Designing a nanobody against a bacterial DUF2185 domain

The surface this nanobody covers belongs to a bacterial DUF2185 domain-containing protein. It spans several strands, neighbouring loops and a bit of helix, and it mixes exposed hydrophobic side chains with many acidic ones. All structures and effects on binding described here come from a prediction model, and none from a laboratory measurement.

The target sequence: MKYPFSEQQNTACIVCRHFMEGKRPALFVSHDDDGWWQFLCGDDNFEEDARIISIFEAFTLDETIGKLADLPCGCCAERETKDSEWSAFRAEE

The starting nanobody: EVQLVESGGGLVQAGGSLRLSCAASGFTISSSFSYWYRQAPGKEREWVAAITPGGDTAYADSVKGRFTISRDNSKNTVYLQMNSLKPEDTAVYYCNVREFRLRGRGKSYWGQGTQVTVSS

The two are predicted to dock like this:
Amino acid sequence: MKYPFSEQQNTACIVCRHFMEGKRPALFVSHDDDGWWQFLCGDDNFEEDARIISIFEAFTLDETIGKLADLPCGCCAERETKDSEWSAFRAEE
Amino acid sequence: EVQLVESGGGLVQAGGSLRLSCAASGFTISSSFSYWYRQAPGKEREWVAAITPGGDTAYADSVKGRFTISRDNSKNTVYLQMNSLKPEDTAVYYCNVREFRLRGRGKSYWGQGTQVTVSS
């Protein structure tokens, strides 16, 4: 599958440890108003679980995040399971 | 009330070093994402460095190997050590912190900035 994000592949993003380690799927995604991406499992995460990897690495772990490549800054998306459709919405301020 | 106060900017010759500080009040640095950005005259603001609540770090390619972000939780302060400075590093440097949230976007706060000028 072709890398669909407009950012360069080596662009940094935030993930949770559980997603990075392959233990849980990405279920909550944020494209922050400062341009940072977050790909999170959306469950029982704590501050110490945050990690930084490349967007390409995150995409390799779960190619279904690529469906959100056009998610605007300031928006989030979530889904109930890896097989569910993403539901996008503007982030609460 | 949240305040972020940057300090440590100044004029330095190329090849020199500066250490920037961002002291936070009303906000806990240890549980937040901390960033440094910079903006040169006539250019867009660009990201420079990040540190996660867990201490993981990342850098823009233009500063990698020369700049180091760090945090002192006991002083509620984040730092940017800038070595081997170049005229191209001349900019106003901004501290930015963002709350961790399990879901959704955490609140983001900005400092007023500190000027760094690197002469050739």

Residues are numbered sequentially along each chain, not by an antibody numbering scheme. Each round mutates the running best, which is the top-ranked binder so far, and is judged against it.

1. What does T57A do in the binder's CDR2? The design ranks about the same, and the starting nanobody remains the running best. Neither threonine nor alanine makes a steady contact with the target here. Elsewhere, binder T52 picks up the target's R51, while binder R105 loses its salt bridge to the target's E93. With no direct part in the interface, position 57 seems to tolerate the smaller side chain.

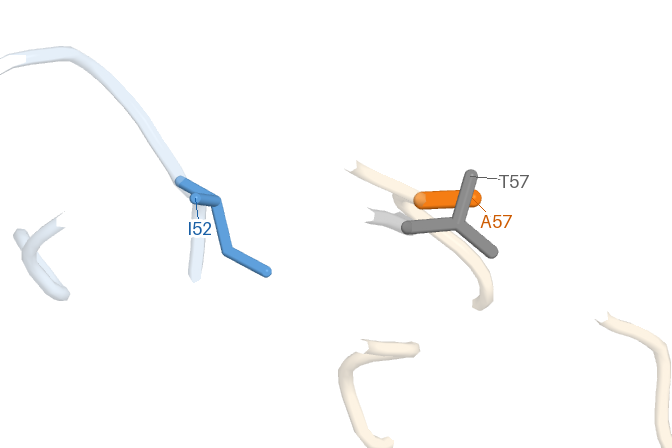
T57A is shown near the target's I52, with the old side chain in gray, the new one in orange and target residues in blue, as in all the close-ups. Dashes in these pictures mark polar contacts in a single prediction; only those that persist from model to model count as bonds in the text.

2. How does G104I in CDR3 compare? Predicted affinity is higher, and this becomes the running best. The glycine only grazes the target's F28 and C76, and the isoleucine only grazes its E92 and E93, so the more telling changes lie nearby. Binder R98 gains a salt bridge to target D34, binder F100 reaches target L40, and binder L102 trades target N45 for F28. A branched residue allows fewer backbone shapes than glycine, and may settle the loop where its neighbours fit better.

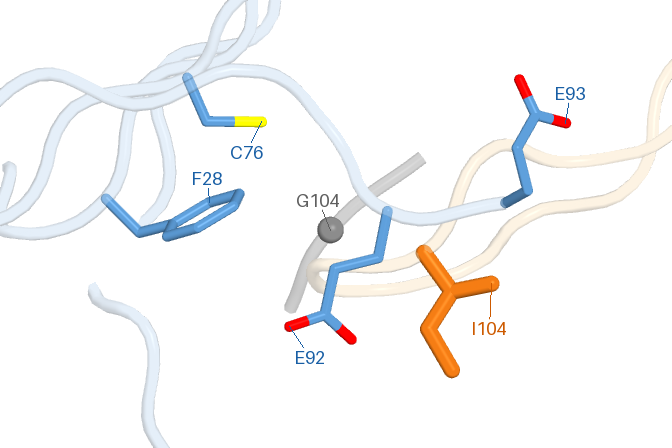
G104I is shown with the target's F28, C76, E92 and E93.

3. What follows from G54K in CDR2? It is predicted to destabilize the complex greatly and is dropped. The glycine sits lightly against the target's E47 and E48. Lysine lies against E48 but also against the target's R51, bringing two positive charges together. Binder D56 gains a salt bridge to R51 yet loses its hydrogen bond to the backbone of target I52, and binder T52 comes off target A50. The added bulk probably disturbs the seating of CDR2, with charge repulsion perhaps adding to the cost.

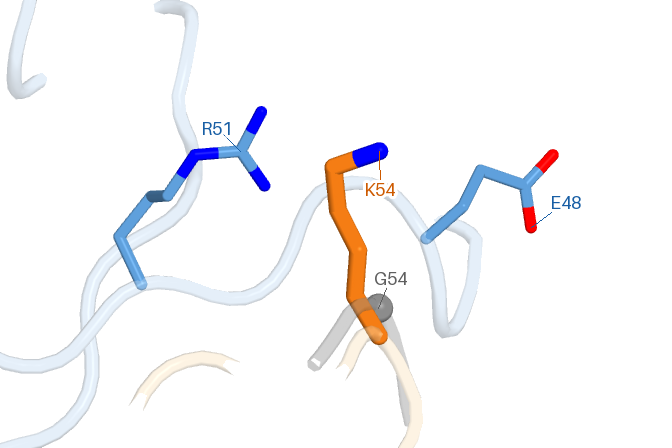
G54K is shown with the target's E48 and R51.

4. And A58G, further along CDR2? The design ranks far higher and takes over as the running best. Alanine rests on the target's I52, whereas glycine hardly reaches it, and binder R105 loses some packing against target E93. No contact is gained, so the contacts do not explain the result. Removing the methyl group may relieve crowding or free the backbone, but that is conjecture.

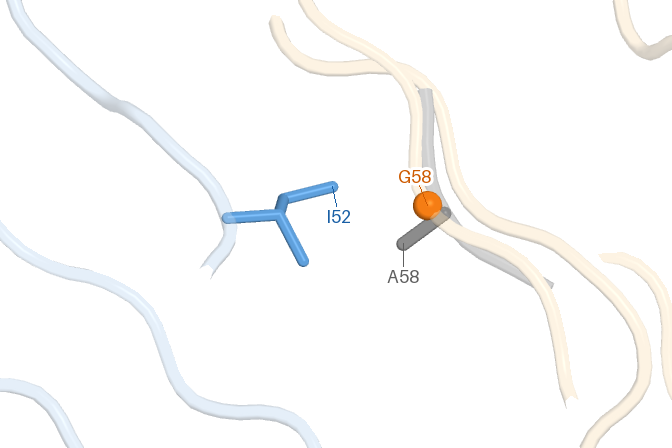
A58G is shown with the target's I52.

5. Where does R105P in CDR3 leave the design? Predicted affinity is much lower, so arginine stays. It forms salt bridges with the target's D33 and E93, hydrogen bonds to the backbone of G74 and A91, and a backbone-to-backbone hydrogen bond with E92, despite lying near the target's positive R90. Proline, which has neither a charge nor a backbone NH, merely rests on target D32 and A91. Binder F100 and L102 also lose target L40 and F28, respectively, and binder R103 loses its backbone bond to E92. The arginine appears to anchor much of the loop.

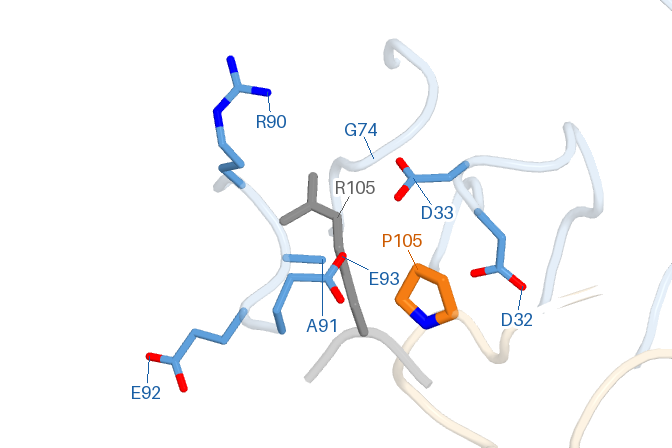
R105P is shown with the target's D32, D33, G74, R90, A91, E92 and E93.

6. What happens with R98K and L102I together in CDR3? The pair is predicted to stabilize the complex, and both mutations join the running best. Lysine keeps the arginine's salt bridges to the target's D32 and D34 and adds packing against D34. Isoleucine keeps the leucine's contact with target F28 and extends to L40. Each preserves the chemistry of its site, positive against acidic and hydrophobic against hydrophobic, while plausibly refining the fit. Neither is tested alone, so the credit cannot be divided.

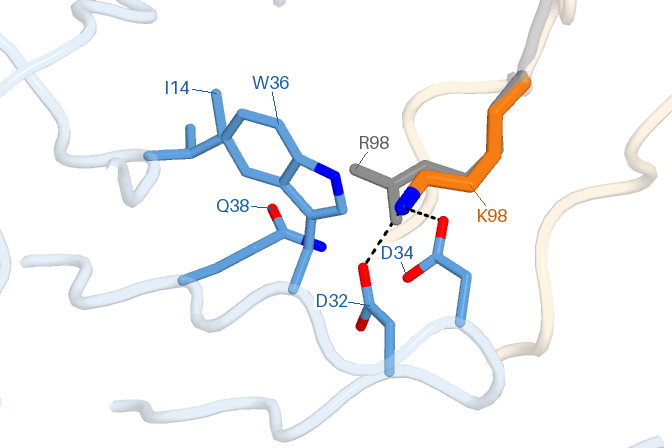
R98K is shown with the target's I14, D32, D34, W36 and Q38.

7. How do F100N and R103L, both in CDR3, fare? This design ranks far lower and is set aside. F100 covers the target's L40, N45, F46 and E47, but asparagine only brushes E47. R103 lies on the target's F28 and F89, forms a salt bridge with E78 and bonds through its backbone to E92, while leucine just skims F28 and L40. The whole binder shifts: its D61 meets target N10, but its I102 leaves target F28 and its R105 loses the hydrogen bond to target A91. Weakening two parts of CDR3 at once may unseat it, though this round cannot apportion the blame.

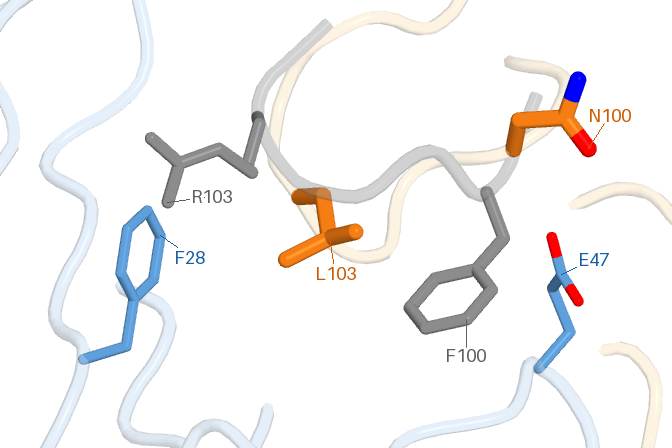
R103L and F100N are shown with the target's F28 and E47, with the old binder laid onto the new pose.

8. What about R103G by itself? Predicted affinity is essentially unchanged, and the running best keeps its arginine. Glycine gives up the packing on the target's F28 and F89 and the salt bridge to E78, and binder F100 loses target L40 and N45. The backbone hydrogen bond to target E92 survives. Evidently a side chain can make many contacts and still be dispensable in the prediction.

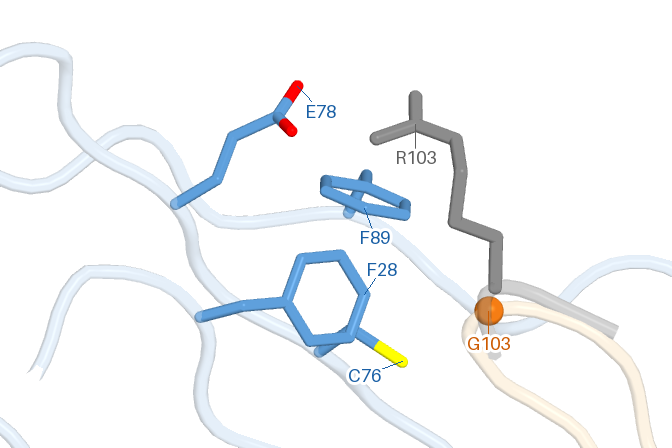
R103G is shown with the target's F28, C76, E78 and F89.

9. What comes of G54N in CDR2 combined with I102N in CDR3? The complex is predicted to be much less stable, and neither is kept. Binder N54 presses on the target's E48, which glycine barely reaches. Binder N102 abandons the hydrophobic F28 and L40 of the target, instead touching N45 and hydrogen bonding to the backbone of D43. Binder R103 and R105 lose their hydrogen bonds to the backbone of target E92 and G74, respectively. Both crowding at 54 and lost hydrophobic packing at 102 could contribute.

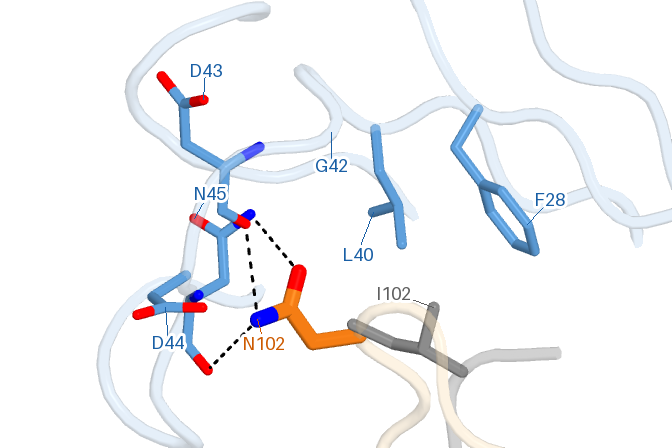
I102N is shown with the target's F28, L40, G42, D43, D44 and N45.

10. How does G54Y in CDR2 do alongside I104V in CDR3? The design ranks lower, leaving the running best as it is. Tyrosine lies against the target's E48 and R51, while valine, like isoleucine, scarcely touches target E92 and E93. Position 54 is the likelier cause, since all three designs with a side chain there rank lower, although only lysine is tested alone. Neutral residues fare poorly too, which suggests a need for glycine's small size or backbone freedom.

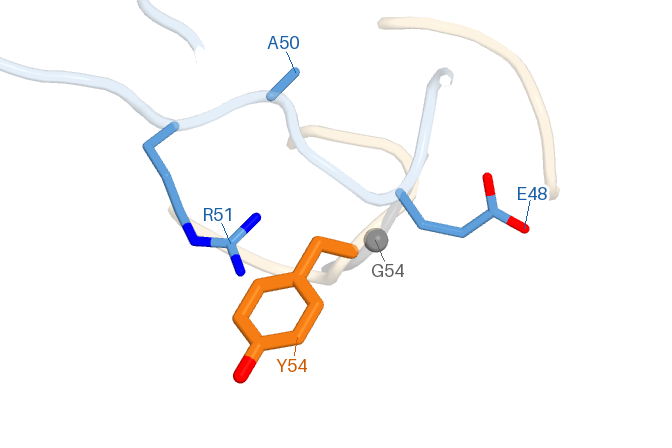
G54Y is shown with the target's E48, A50 and R51.

11. What is the effect of F100H in CDR3? It is predicted to destabilize the complex and is not carried forward. Histidine touches and hydrogen bonds to the target's E47, but loses the phenylalanine's contacts with L40, N45 and F46. Binder R101 gains a salt bridge to target D32, while binder R105 loses its bond to target G74. The new polar contacts apparently do not repay the loss of a hydrophobic ring in this partly nonpolar patch.

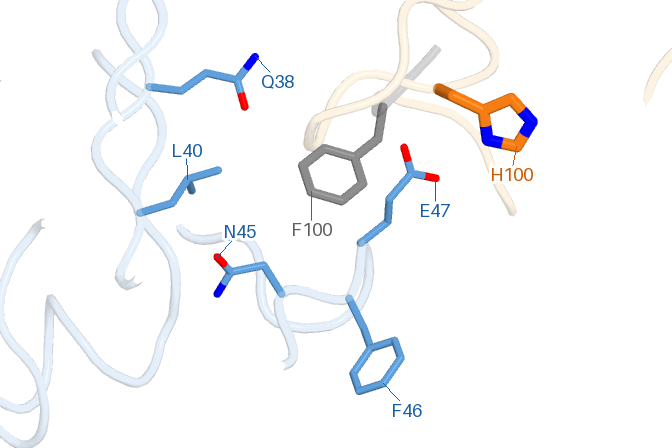
F100H is shown with the target's Q38, L40, N45, F46 and E47.

12. What does R103L do without a partner mutation? Predicted affinity is lower, and the running best stands. Leucine retains the packing on the target's F28 and F89 and the backbone bond to E92. The salt bridge to target E78 goes, as does the hydrogen bond from binder R105 to target G74. Glycine loses the same salt bridge without penalty in round 8, so charge alone cannot be the reason. Leucine's branched shape may instead nudge the loop and disturb R105.

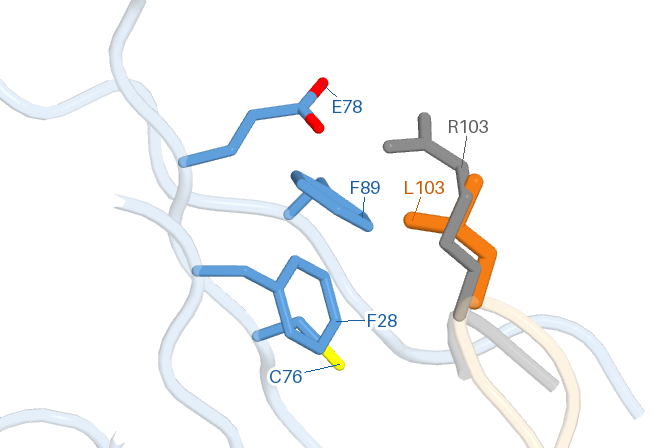
R103L is shown with the target's F28, C76, E78 and F89.

13. And F100L in the same loop? It ranks about level with the running best, which keeps phenylalanine. Leucine holds on to the target's F46 and adds Q38, while letting go of L40, N45 and E47. Binder F33 also reaches F46, binder G54 forms a backbone hydrogen bond with E47, and binder K98 loses its packing on target D34. Set beside histidine, this suggests that hydrophobic bulk matters more at 100 than an aromatic ring does.

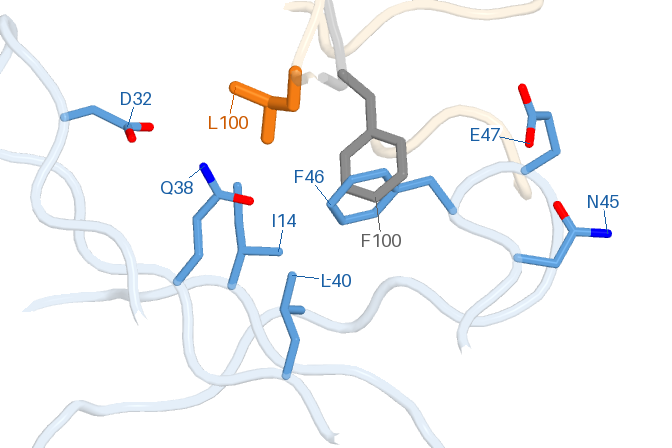
F100L is shown with the target's I14, D32, Q38, L40, N45, F46 and E47.

14. What does S31N bring to CDR1? Predicted stability holds steady, and the mutation is not adopted. Serine only brushes the target's E47. The longer asparagine rests against it but gains no hydrogen bond, and that extra contact seems to be worth little.

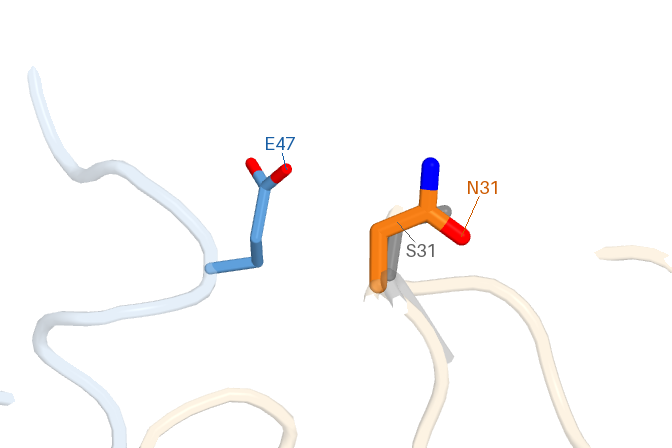
S31N is shown with the target's E47.

15. What happens when I104R accompanies R105P in CDR3? The design ranks lower and is discarded. Binder R104 lies against the target's E93, which isoleucine only grazes, but forms no salt bridge. Proline sits on target A91 and E92, without the salt bridges and hydrogen bonds of R105. Binder F100 loses target L40 and N45, and binder I102 loses target F28. The drop is smaller than in round 5, though from a different running best. An arginine one place earlier does not appear to replace the anchor.

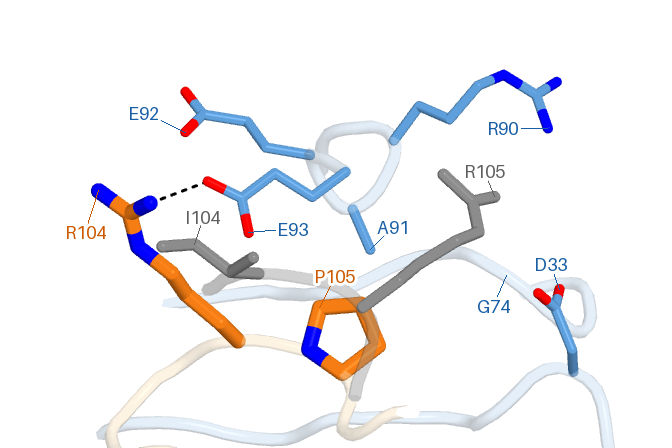
R105P and I104R are shown with the target's D33, G74, R90, A91, E92 and E93.

16. How do F33I in CDR1 and F100Y in CDR3 compare? Predicted affinity is about the same, so both phenylalanines stay. Binder I33 keeps the target's I14 but loses A50. Binder Y100 keeps target E47 and picks up A50, while leaving L40, N45 and F46. The tyrosine may cover what the smaller isoleucine vacates, but the two effects cannot be separated.

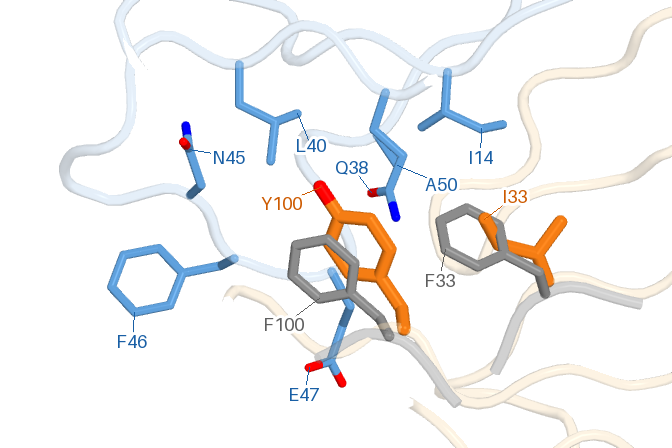
F100Y and F33I are shown with the target's I14, Q38, L40, N45, F46, E47 and A50.

The overall best is the design from round 6, carrying A58G, R98K, L102I and G104I. It ranks far higher than the starting nanobody, and its interface is predicted with confidence.

Its sequence: EVQLVESGGGLVQAGGSLRLSCAASGFTISSSFSYWYRQAPGKEREWVAAITPGGDTGYADSVKGRFTISRDNSKNTVYLQMNSLKPEDTAVYYCNVKEFRIRIRGKSYWGQGTQVTVSS

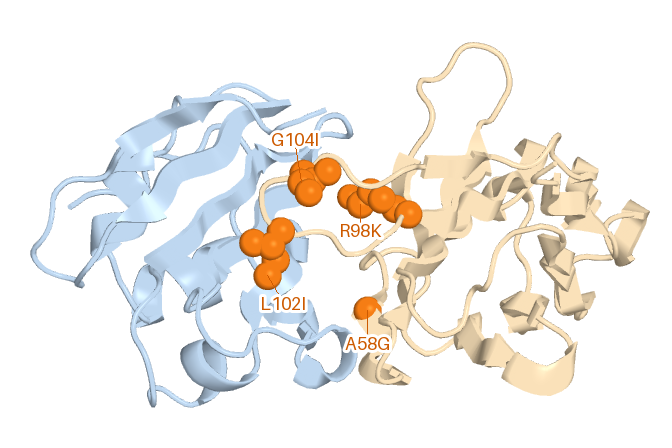
The whole final complex is shown with the target in pale blue, the binder in pale orange and the side chains that differ from the start as orange spheres.

Against this target, the predictions favor a CDR3 that pairs positive charges with hydrophobic packing. Arginine at binder position 105 engages the target's D33, E93 and nearby backbone, and a positive residue at 98, lysine in the best design, meets D32 and D34. Position 100 suits a large hydrophobic residue near the target's F46, with leucine ranking like phenylalanine. Isoleucine at 102 covers the target's F28 and L40, and isoleucine is preferred to glycine at 104. At 103, arginine and glycine serve about equally. In CDR2, the predictions favor glycine at both 54 and 58. The binder's Y35, Y37 and W47 around target W36 also form part of the modelled interface, though no round tests them.

The changes the predictions disfavor are proline at 105, leucine at 103, histidine at 100 and lysine at 54. With less certainty, because they appear only in combinations, they also argue against other side chains at 54 and asparagine at 100 or 102.